Substitutions in a minibinder against bacterioferritin

The target is bacterioferritin from Gammaproteobacteria.

Target sequence: MADPRIVGYLNRAVAHELSAVQQYLAQARLTAMWGMSDVSECLRRDAQEELDHADRFMTRMFHYGVAPNGSQLAPVRLGRSMAELLERNRELEMDAVRLYDEAAVYCRRVGAAADAELFESILEDELEHVREIDAQDAAVR

Starting binder sequence: MSRREKEIYRIFSFIKELTREVYRKAAENPNADSDDDISDFAWSLYDDFLKKNGKKLSPSTKDKLERFVDSLIEEVLQ

Predicted starting complex, target first:
């Protein structure tokens, strides 16, 4: 019997990851228009990583016999400069960090080890993205 | 574009590519024979980046990038 709170976390995770996909793809297009092809390529790869995350969360939902539904994507936050882009993306990544940490803690508490491991694994990926953003921002401060 | 924007642009791709390449290198060679190879690889990528961009970066930026390289290597090898 699926724990409805775990299913709720999985559904929120799918929505967040798809919002990240949309934001990174839009930023990839924008930075290409700025003539920054290397940055654009990096952002397209980031979008693919977030899509892979969404797929893993959906796969887990199907394990429970439920499909993602009722998802609503967050508005895209583009930024008008590289510094604003970093800030918008850090906000996005930190939203994921907070959600996945909360979900992982709950899953551990109720003995749902497989779900906890999923959230923890993806949380580590998001923390790495935050470290990269912080290095990019801090290095030029 | 401001000086800060130019520096962010110069290091943005490097930080992401370095992270990706070092994790890929470690995943291809998960056994202990790779530790020095992974470190040498990461520093070689940084050295290549400096050859192209080093004169355009402040000493403070270089110091912070080198600390990032060190922390990435340690994270990957744990």
């Amino acid at each position: 019997m699926a724990d409805p709170r775990i299913v709720g976390y999985l559904n929120r995770a799918v929505a967040h990851e798809l919002s990240a996909v949309q934001q990174y793809l839009a930023q990839a297009r924008l930075t290409a228009m700025w003539g920054m092809s290397d940055v654009s390529e990096c952002l397209r790869r980031d979008a693919q990583e977030e899509l892979d995350h969404a797929d893993r969360f959906m796969t887990r939902m199907f394990h429970y016999g439920v499909a993602p539904n009722g998802s609503q994507l967050a508005p895209v936050r583009l930024g008008r400069s590289m510094a604003e882009l970093l800030e918008r993306n850090r906000e996005l990544e930190m939203d994921a960090v907070r959600l996945y940490d909360e979900a992982a803690v709950y899953c551990r508490r109720v003995g749902a080890a497989a779900d906890a491991e999923l959230f923890e694994s993806i949380l580590e990926d998001e923390l790495e993205h935050v470290r990269e953003i912080d290095a990019q921002d801090a290095a030029v401060r | 574009m401001s000086r800060r924007e130019k520096e962010i642009y110069r290091i943005f791709s490097f930080i992401k590519e370095l992270t990706r390449e070092v994790y890929r290198k470690a995943a291809e060679n998960p056994n202990a024979d790779s530790d020095d190879d992974i470190s040498d690889f990461a520093w070689s990528l940084y050295d290549d980046f400096l050859k192209k961009n080093g004169k355009k970066l402040s000493p403070s930026t270089k110091d912070k990038l080198e600390r990032f390289v060190d922390s990435l290597i340690e994270e990957v090898l744990q």

All structures and binding outcomes here are computer predictions, not measurements.

The first mutant is K16F+K64R. In the starting binder, Lys16 lies against target Cys42 and forms salt bridges with Asp46 and Glu132, while binder Lys64 touches target Ala139 and hydrogen-bonds to the Ala138 backbone. The pair is predicted to be very harmful. The mutant cannot be placed reliably on the target. Putting an uncharged ring between two acidic side chains is the likelier cause, since K64R keeps its charge. The starting design remains the incumbent, the best so far and the parent of the next mutant.

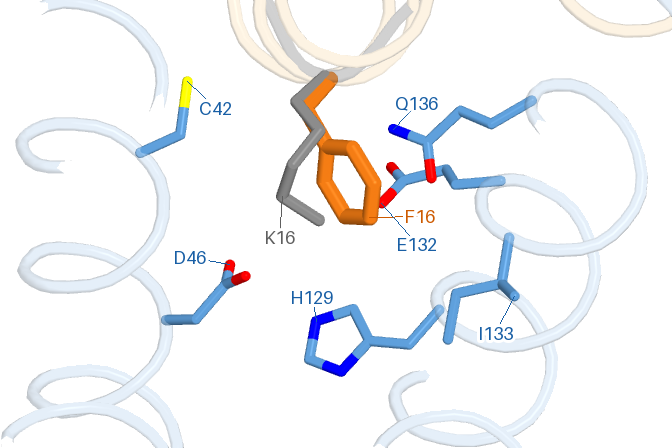
K16F is laid onto the earlier pose near target Cys42, Asp46 and Glu132, with the old side chain gray, the new one orange and target residues blue. In every panel, a dashed line is a polar contact in that particular model; the description keeps to bonds found in a majority of the models.

In R20H+E75G, the binder gives up Arg20, which rests against the similarly charged target Arg45, and Glu75, which pairs with target Arg131 near the acidic Glu124 and Glu128. Predicted binding is greatly reduced. His20 still meets target Arg45, but Gly75 makes no lasting contact, and binder Arg4 loses its salt bridge to target Asp137. Any relief of repulsion seems outweighed, perhaps by the lost ion pairs and glycine's poor fit to a helix.

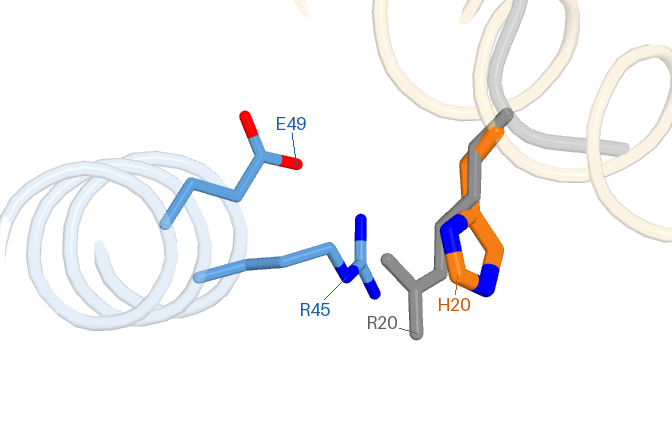
R20H is shown with target Arg45 and Glu49.

K64L+E75Q replaces the lysine that bonds to the target's Ala138 backbone and the glutamate that pairs with its Arg131. The mutant is far inferior by the score. Leu64 touches target Ala138 and Ala139, and Gln75 touches Arg131, but the hydrogen bond and salt bridge are gone. Simple contact apparently does not make up for them.

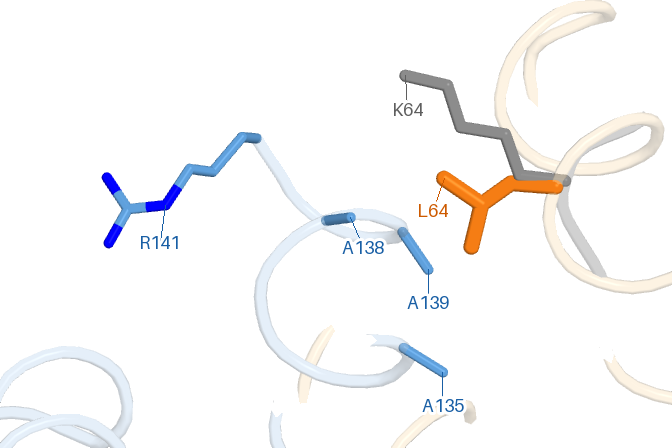
K64L is shown with target Ala135, Ala138 and Ala139.

I8N+K64L combines the same change at Lys64 with one at binder Ile8, which nestles among target Met82, Ala83, Leu86 and Val140. The predicted effect is strongly negative. Of those partners, Asn8 keeps only Val140. A polar amide probably suits this greasy patch poorly, although K64L may share the blame.

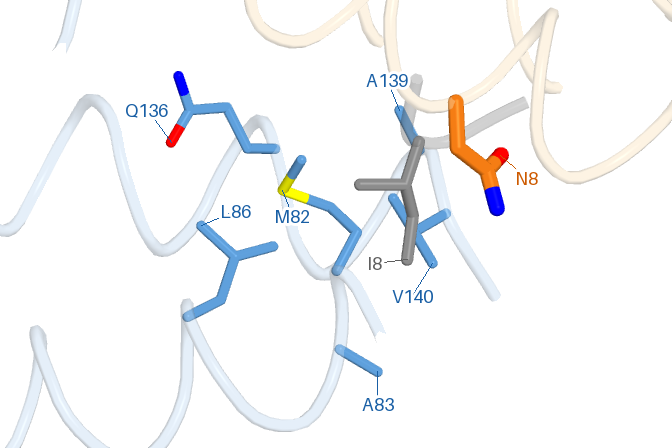
I8N is shown with target Met82, Ala83, Leu86 and Val140.

Next comes S13Y+F68N, at binder residues that touch target Asp38 and Ala135, respectively. It is expected to hurt badly. No dependable pose emerges, so contacts cannot explain the result. Crowding by the tyrosine and loss of the phenylalanine's nonpolar surface are both plausible.

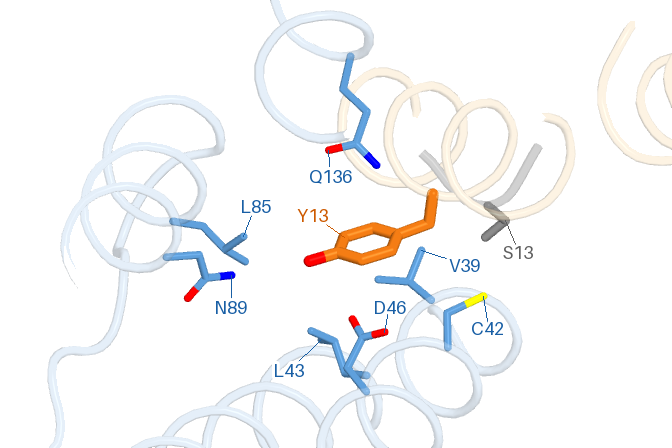
S13Y is shown with target Val39, Cys42, Leu43 and Asp46.

I11Y+E75H alters binder Ile11, which leans on target Gln136, and Glu75, the partner of target Arg131. Predicted binding is sharply reduced, and the binder's placement is uncertain. Every replacement of Glu75 has fared badly, which suggests that its charge matters in the starting pose, but each has come with another substitution.

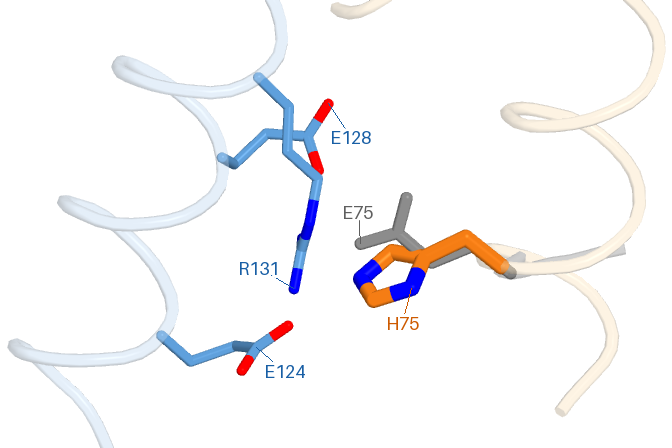
E75H is laid onto the earlier pose beside target Glu124, Glu128 and Arg131.

Y9F+T19L removes two hydroxyl groups from the binder. Tyr9 lies on target Met36 and Val39, and Thr19 touches target Glu128 and hydrogen-bonds to Glu132. This mutant is inferior by the score. Phe9 additionally reaches target Trp34 and Met82, while Leu19 touches Glu132 without bonding to it, and binder Glu17 loses its salt bridge to target Arg45. The added nonpolar contact may be worth less than the polar interactions lost.

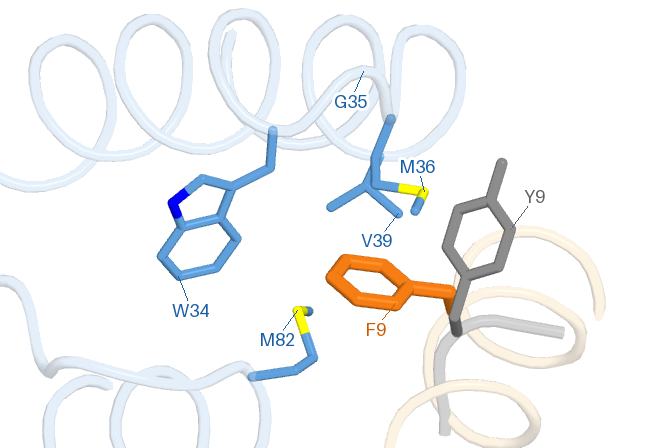
Y9F is shown with target Trp34, Met36, Val39 and Met82.

E5P+F68W changes binder Glu5, which hydrogen-bonds to the backbone of target Met82 and Ala83, and Phe68, which sits on target Ala135. It is predicted to be very harmful. Trp68 keeps the same partner, but Pro5 loses hold of the target, and binder Met1 and Arg4 also shed contacts. Proline lacks a hydrogen-bonding side chain and may distort the start of the first helix.

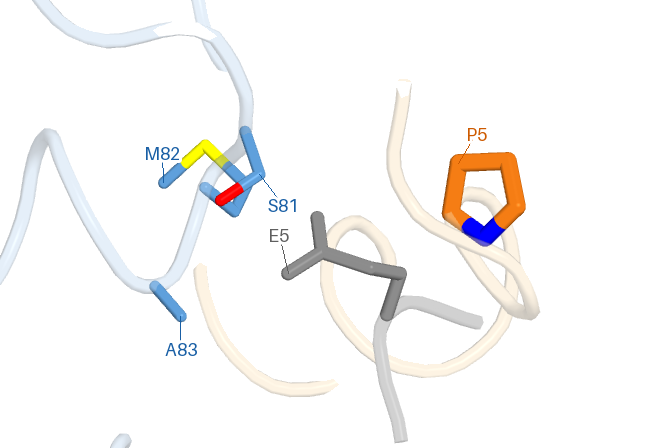
E5P is shown with target Ser81, Met82 and Ala83.

Y23F+P59Q involves binder Tyr23, which only grazes target Glu128, and Pro59, which has no consistent partner on the target. The predicted effect is positive. Phe23 settles against target Glu128, while Gln59 stays out of the interface. The ring may sit better without its hydroxyl, or the third helix may prefer glutamine to proline. Both substitutions pass into the new incumbent.

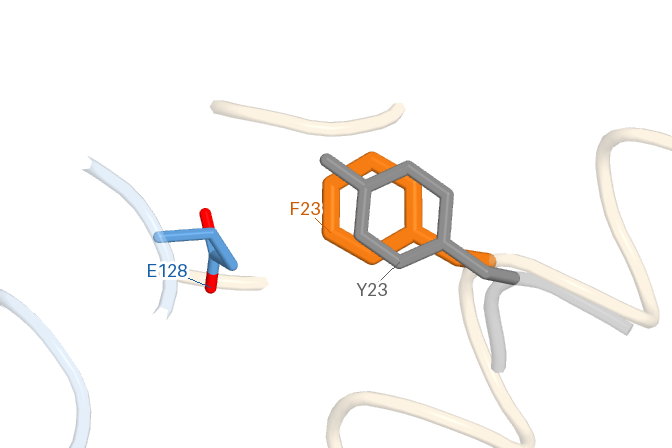
Y23F is shown with target Glu128.

F12H+K16N changes the middle of the binder's first helix. Phe12 is surrounded by target Val39, Cys42, Leu43, Met82, Leu86 and Gln136, and Lys16 bridges target Asp46 and Glu132. The pair is expected to hurt severely. The prediction settles on no reliable pose, plausibly because a largely hydrophobic pocket receives a polar ring just as the neighboring acids lose their positive partner.

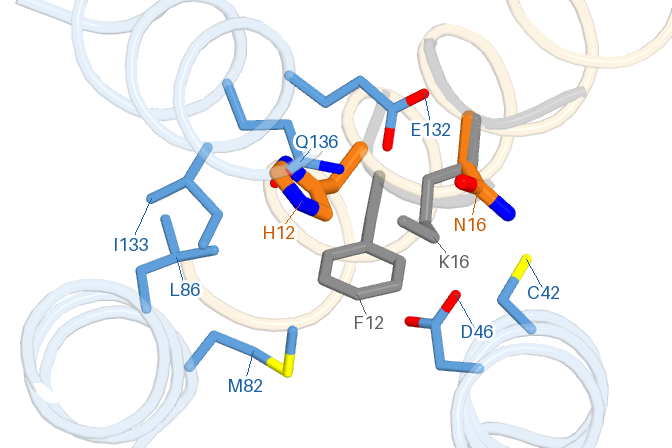
F12H+K16N is laid onto the earlier pose among target Cys42, Asp46, Met82, Leu86, Glu132 and Gln136.

E5D+I15V shortens two binder side chains. Glu5 bonds to the backbone of target Met82 and Ala83, and Ile15 contacts target Glu132, Ala135 and Gln136. Predicted binding is improved. Asp5 preserves the backbone bonds, Val15 lets go of target Ala135, and binder Ser13 gains a hydrogen bond to the target's Asp38 backbone. Aspartate may make the same bonds with less flexibility to lose, though either substitution could be responsible. Both are carried forward.

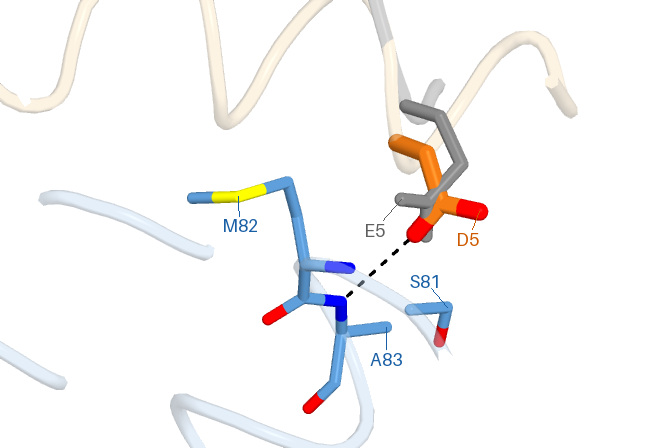
E5D is shown with target Ser81, Met82 and Ala83.

F12Y+F68I adds a hydroxyl to the binder's pocket-filling Phe12 and replaces the Phe68 ring that rests on target Ala135. The result is far inferior by the score. Tyr12 stays in the pocket but no longer touches target Leu43, and Ile68 still meets target Ala135. Burying a hydroxyl among nonpolar side chains is a likely cost, although this pair does not isolate it.

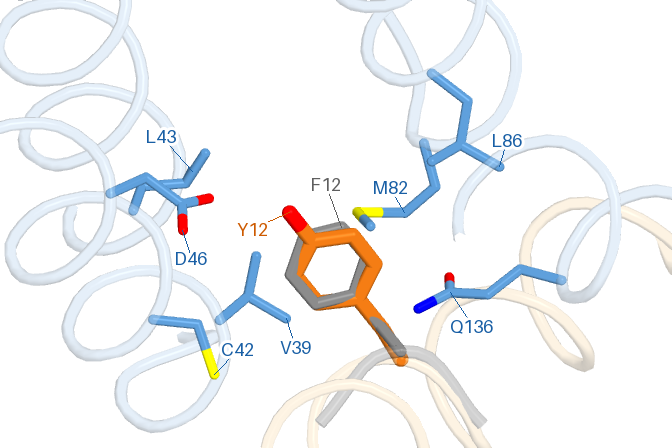
F12Y is shown with target Val39, Cys42, Leu43, Met82 and Leu86.

D5Q+F23L revisits binder Asp5, bonded to the backbone of target Met82 and Ala83, and Phe23, lying against target Glu128. The predicted effect is negative. Gln5 keeps the hydrogen bonds but loses its close fit to target Met82, and Leu23 makes no lasting contact. This pose may prefer a short acid at position 5, a ring's reach at position 23, or both.

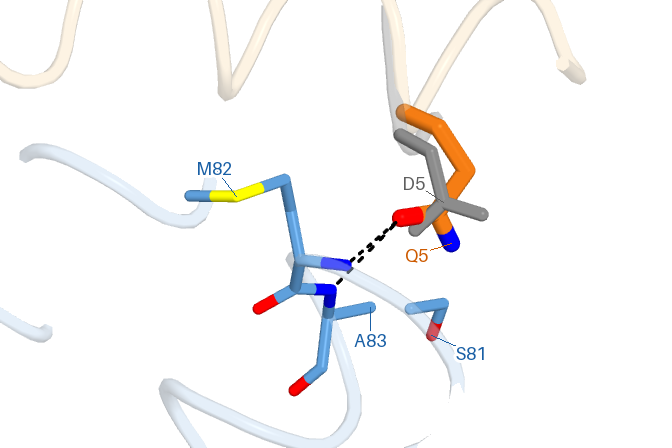
D5Q is shown with target Ser81, Met82 and Ala83.

I8L+F68L puts leucine in place of binder Ile8, now on target Met82, Ala83 and Leu86, and of Phe68, on target Ala135. Predicted binding is greatly reduced. Yet Leu8 keeps its partners and adds target Gln136 and Val140, and Leu68 keeps Ala135. Binder Ile11 and Val15 slip from target Gln136 and Glu132, respectively, but the contacts do not readily explain so large a drop.

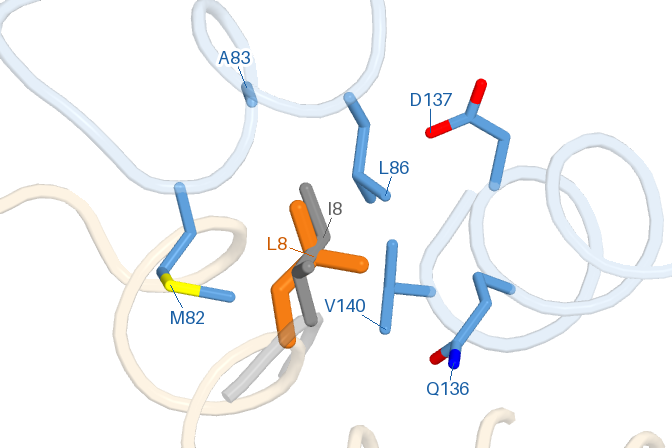
I8L is shown with target Met82, Ala83, Leu86, Gln136 and Val140.

Y9N+F68I replaces binder Tyr9, on target Met36 and Val39, and Phe68, on target Ala135. It is predicted to be helpful, and the mutant becomes the incumbent. The pose shifts. Asn9 hydrogen-bonds to the backbone of target Ser37, Asp38 and Val39, and Ile68 moves onto target Ala138 and Ala139. Binder Arg4 trades its salt bridge with target Asp137 for a bond to the Val140 backbone, and binder Asp5 leaves target Met82.

Target Ser37 to Val39 begin a helix, where backbone NH groups typically lack partners, so a small amide may act as a cap. F68I also appeared in the much poorer F12Y+F68I, which points toward Asn9 as the source of the gain without proving it.

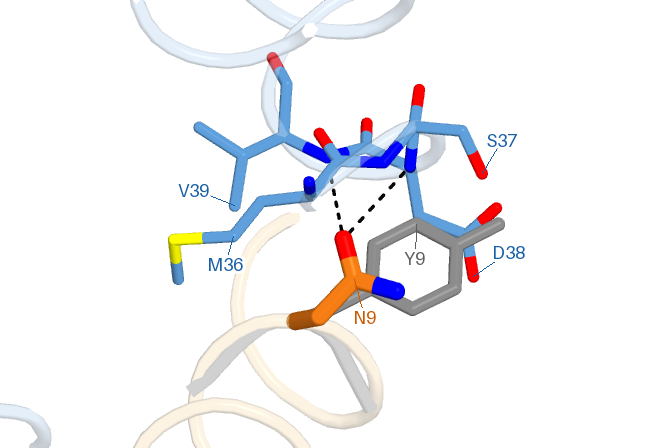
Y9N is shown with target Met36, Ser37, Asp38 and Val39, with the earlier binder laid onto the mutant's pose.

I8Y+N9H enlarges binder Ile8, which now touches target Met36 and Val140, and Asn9, with its bonds to the start of the target helix. The mutant is inferior by the score. Tyr8 reaches target Met82, Ala83 and Leu86 and hydrogen-bonds to Asp137, but His9 retains only target Met36. The lost backbone bonds probably outweigh what the tyrosine adds.

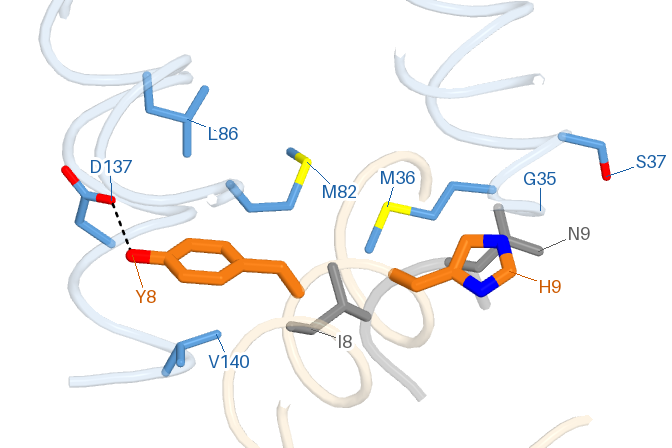
I8Y+N9H is shown with target Met36, Ser37, Met82, Leu86, Asp137 and Val140.

M1L+I11M changes binder Met1, which lies on the target loop at Gly35 and Met36, and Ile11, which just brushes target Ala139. It is expected to hurt. The binder adopts a different pose, with Leu1 disengaged and Met11 against target Leu127. Met1 may help hold the incumbent's orientation, or Met11 may favor another.

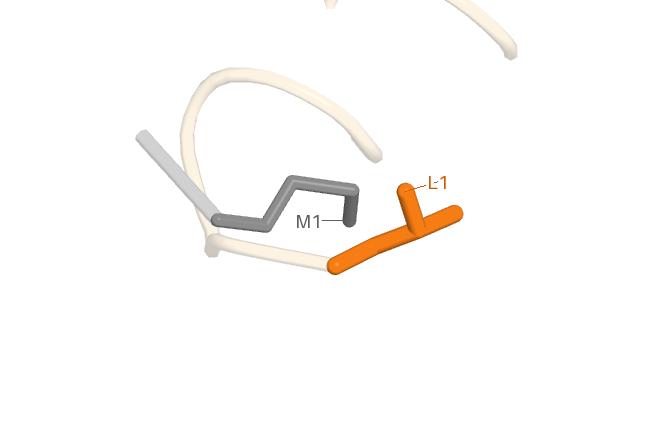
M1L is shown with the earlier binder laid onto the mutant's pose and no target residue near enough to draw.

N9T+S60E exchanges binder Asn9, bonded to the backbone of target Ser37 through Val39, and Ser60, which has no regular target contact. Predicted binding is reduced. Thr9 still touches target Met36 and Asp38 but makes none of the backbone bonds, and Glu60 stays out of the interface. Being small and polar seems insufficient at position 9, where asparagine's reach and geometry probably matter, although an indirect effect of Glu60 remains possible.

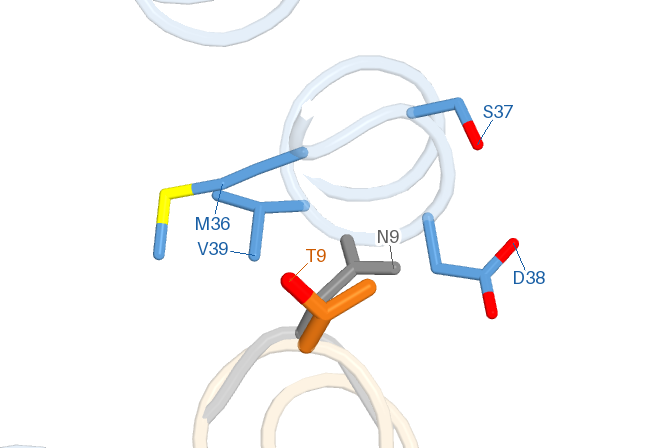
N9T is shown with target Met36, Ser37, Asp38 and Val39.

The best design overall carries E5D+Y9N+I15V+Y23F+P59Q+F68I. It is far superior to the starting binder by the score, and its interface is predicted with confidence.

Final binder sequence: MSRRDKEINRIFSFVKELTREVFRKAAENPNADSDDDISDFAWSLYDDFLKKNGKKLSQSTKDKLERIVDSLIEEVLQ

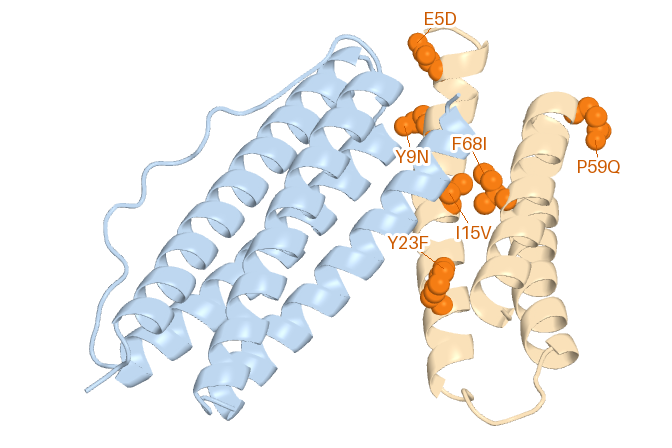
The whole final complex is shown with the target pale blue, the binder pale orange and the side chains that differ from the start as orange spheres.

Against this target, the predictions favor a binder whose first helix combines backbone recognition, hydrophobic fit and positive charge. At position 9 they favor asparagine, which bonds to the backbone of target Ser37 through Val39. At position 12 they favor phenylalanine, seated among target Val39, Cys42, Met82, Leu86 and Gln136. Further along, binder Lys16 pairs with target Asp46 and Glu132, binder Arg20 with target Glu49, Glu128 and Glu132, and binder Arg24 with target Glu128.

Nonpolar binder residues support this core: Met1 and Ile8 at target Met36, Val15 at target Ala135 and Gln136, Phe23 at target Arg131, and Ile68 at target Ala138 and Ala139. Binder Arg4 and Lys64 hold the backbone at the target's C-terminus. Binder Asp5 and Glu75 are retained but have no steady partners in the final pose, so their earlier roles may no longer apply.

Because substitutions came in pairs, preferences at single positions are inferences. With that caution, the predictions favor avoiding polar rings at binder position 12, uncharged residues at 16, and replacements for Ile8 or Asn9. They also favor keeping well-placed hydrogen bonds and salt bridges over exchanging them for extra nonpolar contact.